# Side-chain recognition between a nanobody and a peptidoglycan binding-like domain

Target, a peptidoglycan binding-like domain-containing protein from Streptomycetaceae: MTKQPPATVTTTRVAPPENPVPRGPANSCNYTSSRPTIRRGSSGAAVQQAQCYLNLSMTGVSMPEDGDFGPVTEAATRRFQRCAGITVDGLIGPQTWSYLIYWADSSTYLC

Starting nanobody: QVQLQESGGGLVQPGGSLRLSCAASGTGASVNAMGWYRQAPGKERELVASISGSGRLEYAESVEGRFTISRDNVKNTLYLQMNSLKPEDTAMYYCRDKRSKSWGQGTQVTVSS

Folding the sequences together gives this model.
């Protein structure tokens, strides 16, 4: 069973921001828009992107966004997958990317 | 590193209003997912309202329709407009920056007749 966002969504009374929400590097993950399947041994901008999303998604995860998919990145990936209730294989494929994007944007943490 | 400073708390009568501010500064202080939390004496810190990285808003059921979260991206300031305040809203209110996981120092809100 996948972990869903909290069900405490409240009233839709929302004042739209007067200014657009900026997407700067300090508050978002802007290494690449590419979503290849990556795993232990992968390197490059997609790995940096995933590391950034993992850091954002979980309070207990803080790793360098160095683009090297090593043991720390694999462990964080497996933890993310376990908390999210999806296949725990340490691979970041389409399903894991989708969940990472959701939880990185969320105002709360997956776990 | 991001530094957060809350302000705008105080003593108010039931049914009154307050507006809290959380000024974000420092390296990396820009739009991000942020939230307001509160902690009453003897209770766990709980989420009150939050804004996601894409600007989506969420509210705790207990504040539904009474509180409004907003953010000024030019000033890097998060706001919480609190209307129709009740004694059970009495708490220390904190803001939190998601990326840095930083908390502010808190601002006290006391609702008492």
């Amino acid at each position: 069973m996948t972990k869903q966002p909290p069900a405490t969504v409240t009233t839709t009374r929302v004042a739209p921001p007067e200014n657009p929400v900026p997407r700067g590097p300090a508050n978002s993950c802007n290494y690449t828009s590419s979503r290849p399947t990556i795993r232990r041994g992968s390197s490059g901008a997609a790995v940096q992107q995933a590391q950034c999303y993992l850091n954002l998604s979980m309070t207990g995860v803080s790793m360098p966004e160095d683009g090297d998919f090593g043991p720390v990145t694999e462990a964080a990936t497996r933890r993310f997958q376990r908390c999210a209730g999806i296949t725990v294989d340490g691979l970041i494929g389409p399903q894991t990317w989708s969940y990472l994007i959701y939880w990185a944007d969320s105002s709360t943490y997956l776990c | 590193q991001v530094q957060l400073q809350e302000s705008g708390g105080g003593l108010v009568q039931p049914g009154g209003s307050l507006r809290l501010s959380c000024a974000a500064s420092g390296t990396g202080a820009s739009v991000n997912a942020m939230g307001w939390y509160r902690q009453a004496p003897g209770k766990e810190r709980e989420l009150v309202a939050s804004i996601s990285g894409s600007g989506r808003l969420e509210y705790a059921e207990s504040v539904e329709g009474r509180f409004t979260i907003s953010r000024d991206n030019v000033k890097n300031t998060l706001y919480l407009q609190m209307n129709s305040l009740k004694p059970e809203d009495t708490a220390m209110y904190y803001c939190r920056d998601k990326r840095s996981k930083s908390w502010g120092q808190g601002t006290q809100v006391t609702v008492s007749s």

The site combined helical target residues, including Asn55, Leu56 and Asp105, with loops bearing Asn27, Thr59 and Ser106 through Tyr109. Initially, the binder's CDR1 met Asn27, CDR2 gathered around Asp105 and Ser107, and CDR3 lay against Leu56 and Tyr109. Nanobody numbering is sequential.

All structures and binding changes were computed, and none was confirmed by measurement. Each variant was made from the incumbent, the best design so far, and compared with it.

## Gly53Lys, Tyr59His and Lys98Trp

This set was predicted to underperform the starting design by far. No reliable pose emerged. Binder Lys98 had hydrogen-bonded to the target backbone at Trp103, Ala104, Ser106 and Thr108, an arrangement tryptophan probably could not reproduce, although the other replacements may share the blame.

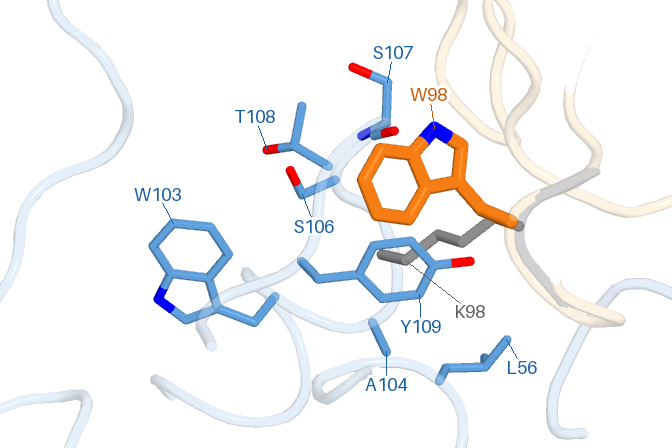
Lys98Trp overlaid on the earlier pose near target Trp103 and Tyr109, with the old side chain gray, the new orange and target residues blue. Dashes in these pictures mark polar contacts in a single prediction; only those that persist from model to model count as bonds in the text.

## Val31Ile, Ala33Asn and Glu58Tyr

These replacements left predicted binding about the same. The binder's Asn33 settled against target Leu56 and its Tyr58 against Thr108, while position 31 lost a backbone hydrogen bond to Asn27. Gains and losses may have cancelled.

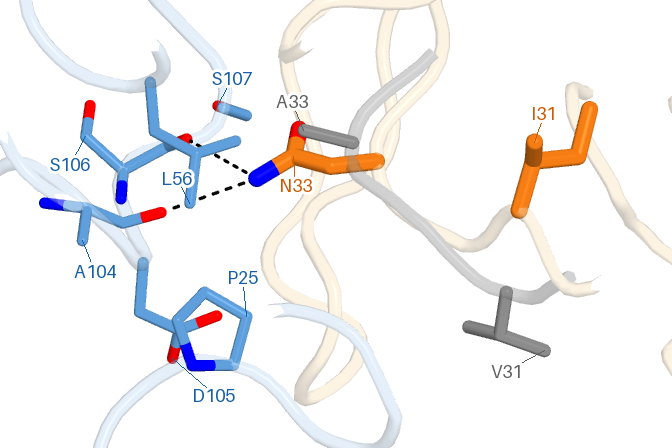
Ala33Asn and Val31Ile near target Pro25, Leu56 and Asp105, with the old binder overlaid on the new pose.

## Gly28Ile, Ser30Arg and Arg96Tyr

The resulting nanobody was a looser predicted binder than the incumbent. Binder position 96 exchanged packing against target Tyr109 for a hydrogen bond, and Lys101 lost its hold on target Thr59 and Val61. The CDR1 replacements added no firm contact.

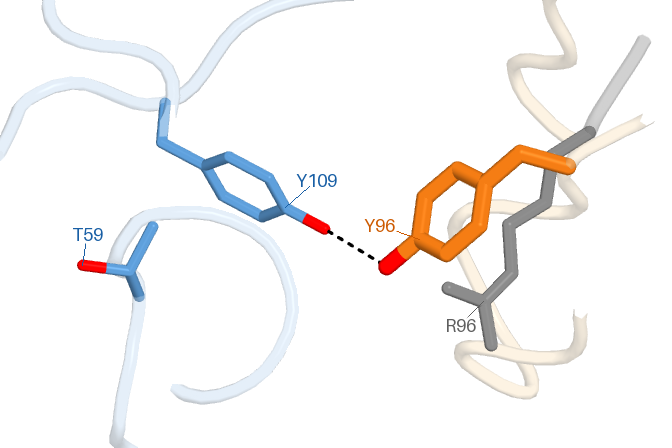
Arg96Tyr beside target Thr59 and Tyr109.

## Ser54Trp, Lys98Leu and Arg99Leu

According to the model, these replacements greatly decreased binding. No dependable pose was found. They removed the binder's Ser54 hydroxyl from beside target Asp105, the hydrogen-bonding Lys98 amine, and the Arg99 salt bridge to target Glu65; the individual costs were unresolved.

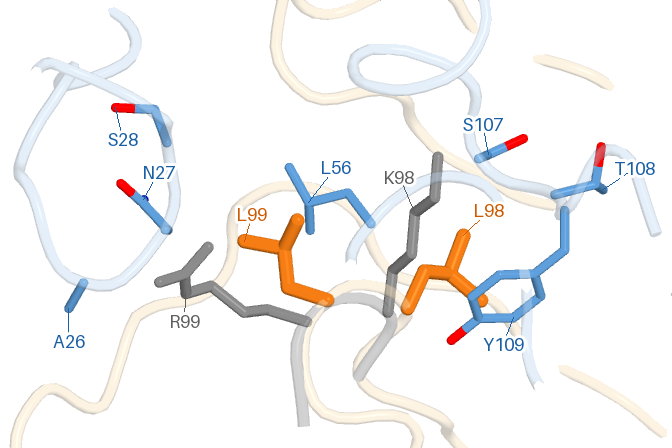
Lys98Leu and Arg99Leu overlaid on the earlier pose near target Leu56 and Tyr109.

## Ser52Thr, Ser54Asp and Arg96Asn

In this variant, predicted binding fell sharply. Its pose was uncertain. Both binder serines had hydrogen-bonded to target Asp105, so an aspartate there may have brought charge repulsion, though it was not tested alone.

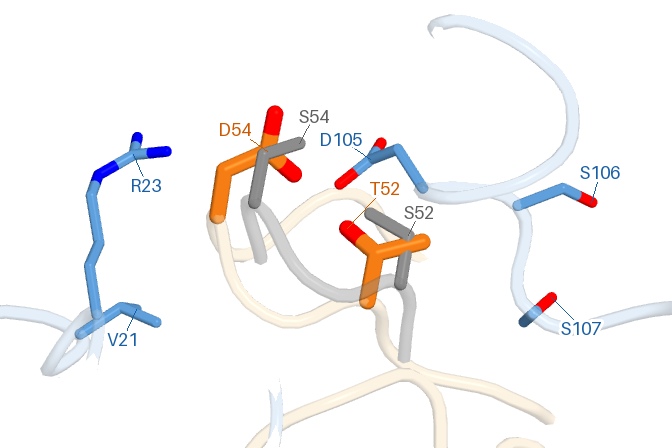
Ser52Thr and Ser54Asp overlaid on the earlier pose near target Arg23 and Asp105.

## Ala33Pro and Ser50Thr

This variant was predicted to associate with the target more readily. Binder Pro33 rested on target Asp105 and Ser106, which alanine had only grazed, and Thr50 added packing while preserving the hydrogen bond to Ser107. Closer filling of the interface plausibly helped, and both replacements were carried forward.

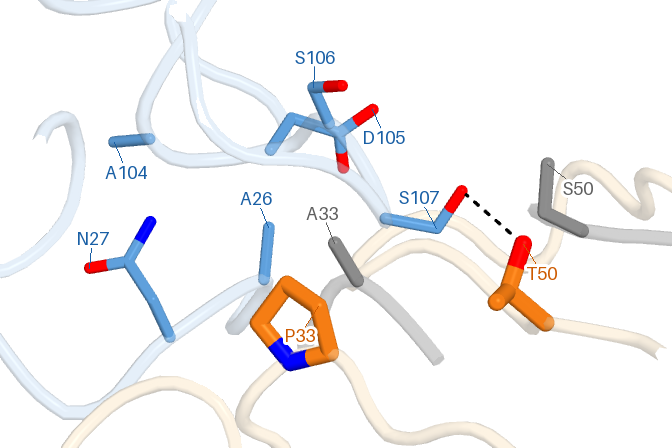
Ala33Pro and Ser50Thr beside target Asp105, Ser106 and Ser107.

## Arg96His

Arg96His outperformed the incumbent in the prediction and was retained. Binder Arg96 had by then drifted almost clear of target Tyr109, and histidine restored the packing. Its compact ring apparently suited the tyrosine, despite some lost CDR1 contact.

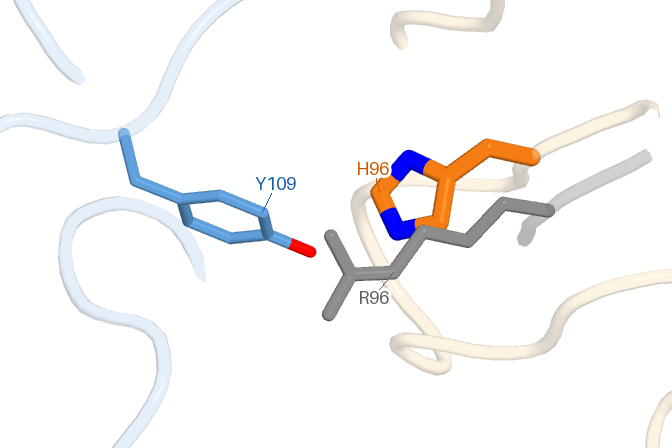
Arg96His beside target Tyr109.

## Pro33Gln, Thr50Ser and Lys101Arg

Together these greatly weakened modelled binding. Binder Lys101 had bonded to the target backbone at Asn55, Met58 and Val61 and lain against Thr59 and Tyr109; arginine kept only the Asn55 bond. Positions 33 and 50 also lost packing, for which new Gln33 hydrogen bonds apparently did not compensate.

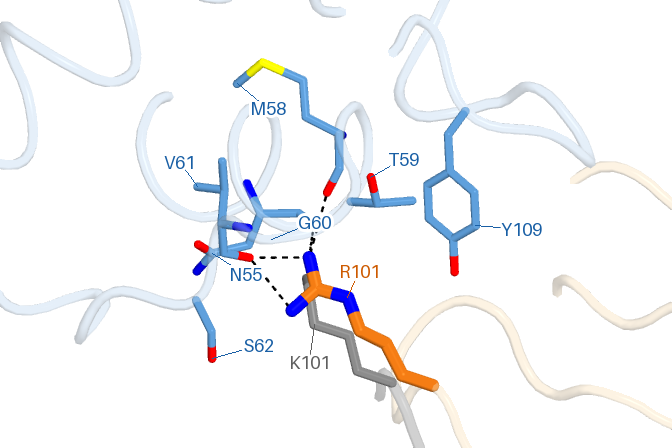
Lys101Arg near target Asn55, Met58 and Val61.

## Thr50Phe, Ile51Thr and Arg99Leu

This combination gave a tighter predicted binder and became the incumbent. Binder Phe50 traded a hydrogen bond for packing across target Ser106 and Ser107. Leu99 surrendered arginine's polar contacts with target Ser28 and Glu65 but nestled against Cys52, Asn55 and Leu56, suggesting that nonpolar coverage was worth more here. Thr51 made no lasting contact, and Pro33 moved onto target Leu56.

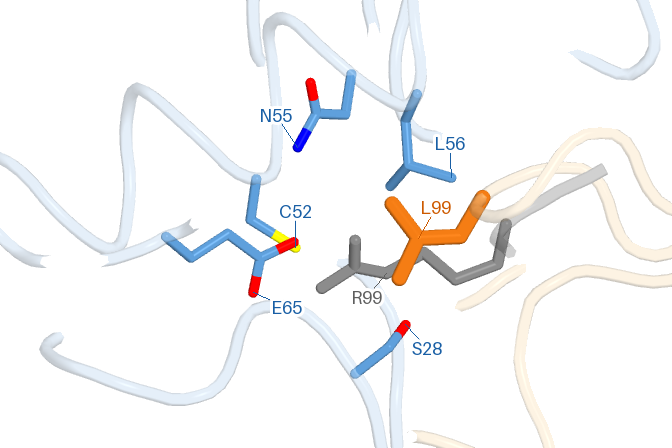
Arg99Leu among target Cys52, Asn55, Leu56 and Glu65.

## Leu99Ile

According to the model, Leu99Ile greatly decreased binding. Isoleucine kept target Leu56 but lost Cys52 and Asn55. Because these side chains are isomers, shape was the likely cause: isoleucine branches closer to the backbone.

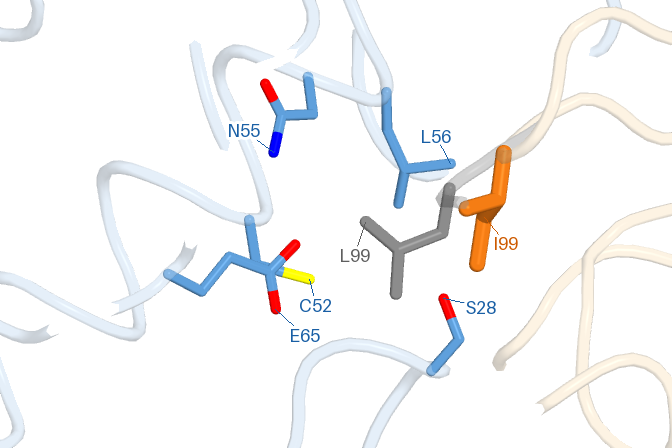
Leu99Ile near target Cys52, Asn55 and Leu56.

## Phe50Leu

Phe50Leu sharply reduced predicted binding. Leucine reached target Ser107 but no longer Ser106, and binder Ser52 stopped packing against Asp105. The broad ring apparently offered something that hydrophobicity alone did not.

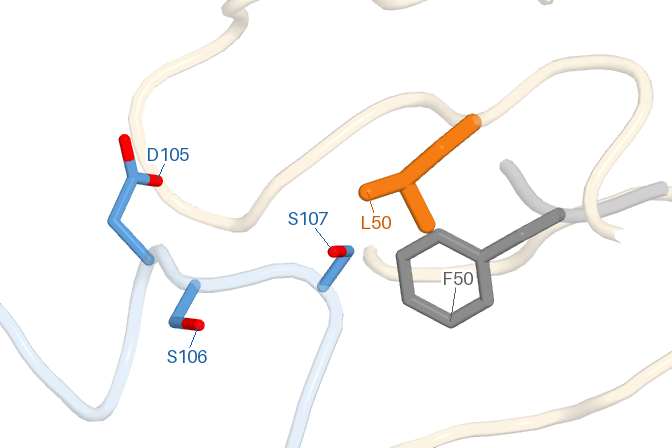
Phe50Leu beside target Ser106 and Ser107.

## His96Tyr

The His96Tyr variant was expected to associate far less readily. As before, tyrosine here hydrogen-bonded to target Tyr109 instead of packing against it, and binder Leu99 lost target Asn55. The longer aromatic side chain probably fitted poorly.

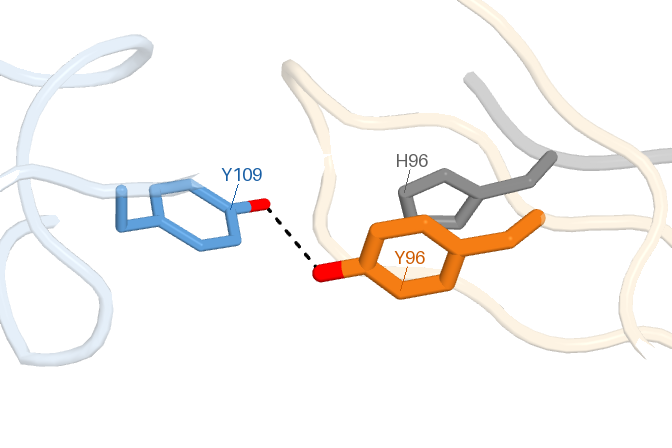
His96Tyr beside target Tyr109.

## Lys101Tyr

Lys101Tyr was predicted to underperform the incumbent by a wide margin. Tyrosine preserved the packing on target Thr59 and Tyr109 but lost the backbone bonds to Asn55, Met58 and Val61. Together with the arginine variant, this suggested a need for lysine's compact ammonium group among the carbonyls.

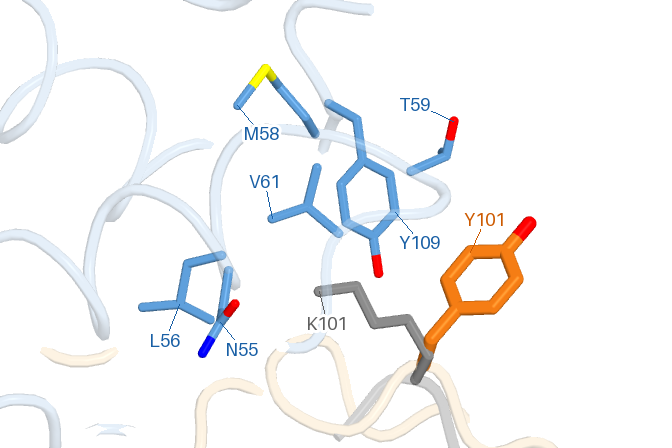
Lys101Tyr among target Asn55, Thr59, Val61 and Tyr109.

## Gly53Ser, Arg56Lys and Leu57Pro

These replacements weakened computed binding. Binder positions 53, 54 and 56 all lost their bonds to target Asp105. Ser53 lay instead against target Asn27 and Ser28, while Lys56 approached the like-charged target Arg23. Pro57 made no stable contact, and no single cause was isolated.

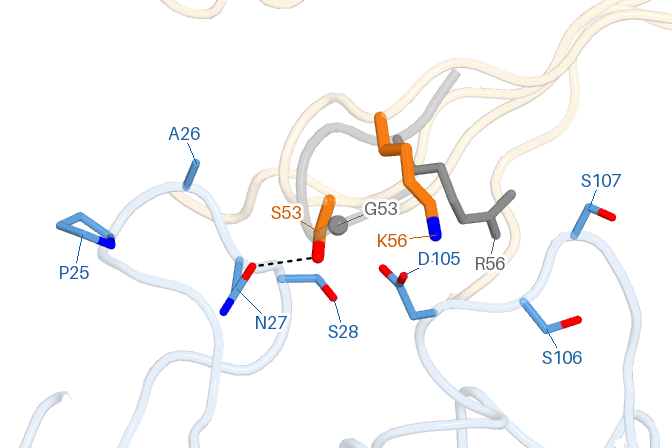
Gly53Ser and Arg56Lys near target Asn27, Ser28 and Asp105.

## Glu58Tyr

Glu58Tyr yielded a looser predicted binder. Tyrosine replaced a hydrogen bond to target Ser107 with packing and bonded to the Asp105 backbone. Binder Arg56 lost its own bond to that backbone and His96 its packing on target Tyr109, so the shift may have cost more than the ring gained.

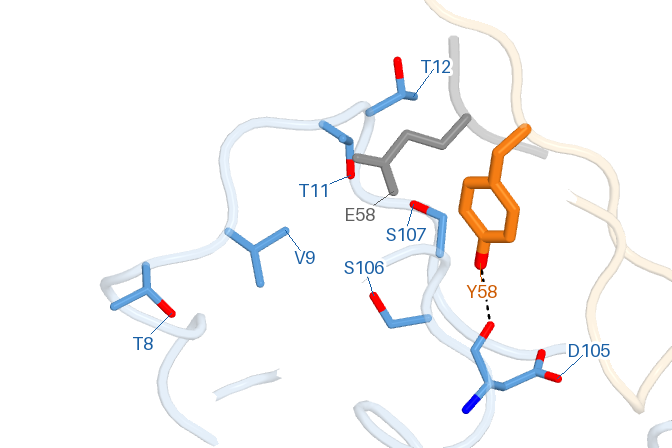
Glu58Tyr near target Asp105 and Ser107.

## Val31Leu and Arg56Gln

The model indicated that this pair decreased binding. Neutral Gln56 scarcely reached target Asp105, forfeiting arginine's salt bridge and backbone bond. That was the likelier cause, since binder position 31 had little contact before or after.

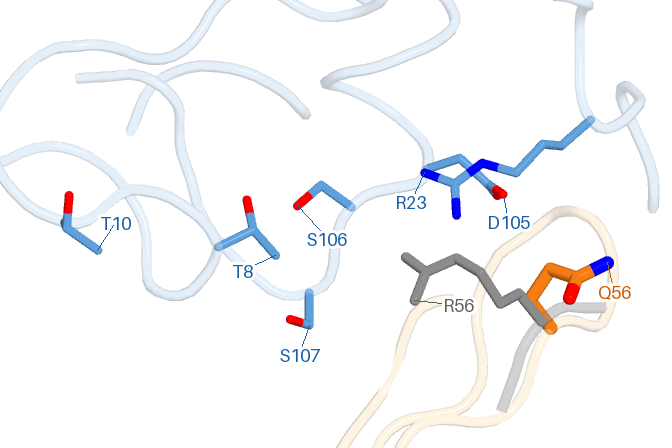
Arg56Gln near target Arg23 and Asp105.

## Ser30Glu, Ser54Asn and Leu99Gly

In this variant, predicted binding was reduced. Binder Gly99 left the target's Cys52, Asn55 and Leu56 largely uncovered, Asn54 kept only part of serine's bonding to Asp105, and Glu30 found no partner. The contacts did not explain why this cost less than Leu99Ile.

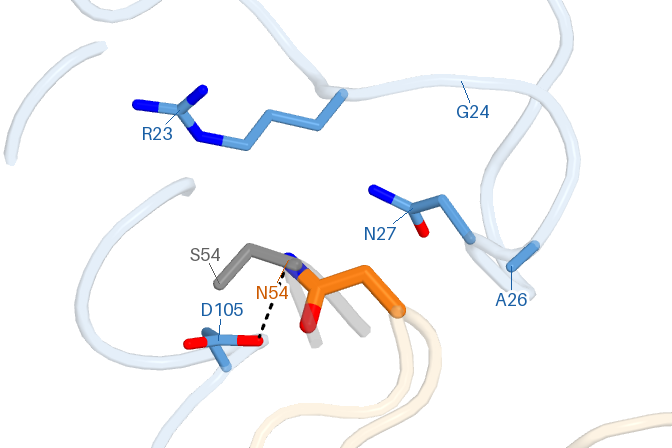
Ser54Asn near target Arg23 and Asp105.

## Phe50Ser

The Phe50Ser variant was predicted to associate far less readily. Serine regained the original hydrogen bond to target Ser107 but lost the ring's packing. The binder's Pro33 left target Leu56 and its Glu58 left Ser107, suggesting that phenylalanine also supported the surrounding pose.

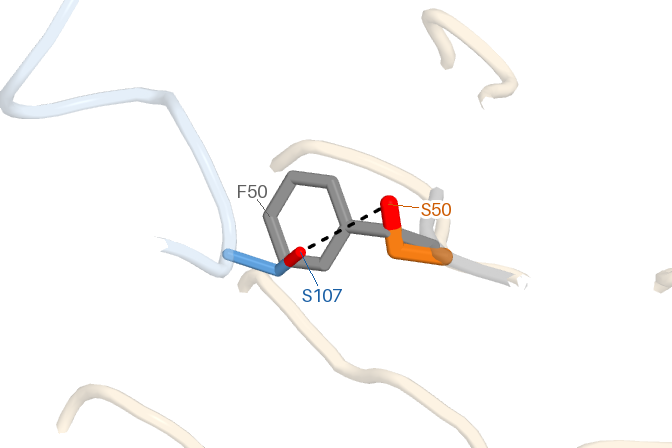
Phe50Ser beside target Ser107, with the old binder overlaid on the new pose.

## The resulting design

The best design carried Ala33Pro, Ser50Phe, Ile51Thr, Arg96His and Arg99Leu. It was predicted to bind far better than the starting nanobody, with a confidently modelled interface.

Its sequence: QVQLQESGGGLVQPGGSLRLSCAASGTGASVNPMGWYRQAPGKERELVAFTSGSGRLEYAESVEGRFTISRDNVKNTLYLQMNSLKPEDTAMYYCHDKLSKSWGQGTQVTVSS

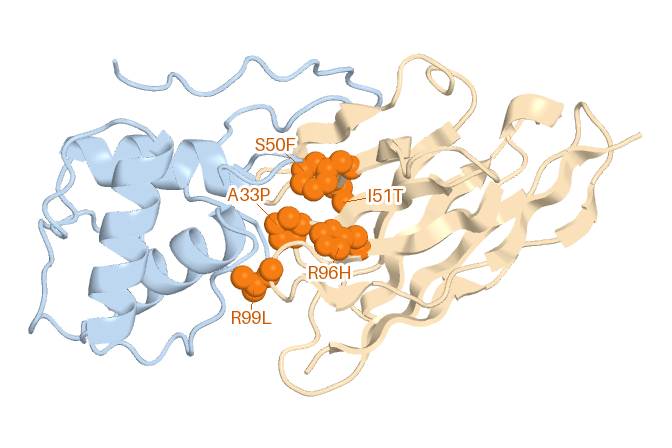
The whole final complex, with the target pale blue, the binder pale orange and side chains differing from the start as orange spheres.

## What the target wanted from a binder

The predictions favored polar anchors combined with closely fitted packing. Binder Lys101 supplied an ammonium group to the target backbone at Asn55, Met58 and Val61, and Lys98 did likewise at Leu56, Trp103, Ser106 and Thr108. Target Asp105 was best served by the binder's small Ser52, Gly53 and Ser54 and its positive Arg56, while Glu58 bonded to target Ser107. Among these, only positions 58 and 101 were varied alone.

For packing, the predictions favored binder Phe50 across target Ser106 and Ser107, His96 against Tyr109, and Leu99 over Cys52, Asn55 and Leu56. Pro33 also covered target Leu56, though its contribution was never isolated.

They argued against leucine or serine at binder position 50, tyrosine at 58, 96 or 101, and isoleucine at 99. More tentatively, they disfavored replacing Lys98 or Arg56, or placing bulk or negative charge at binder position 54. A new hydrogen bond that displaced well-fitted packing generally proved a poor exchange.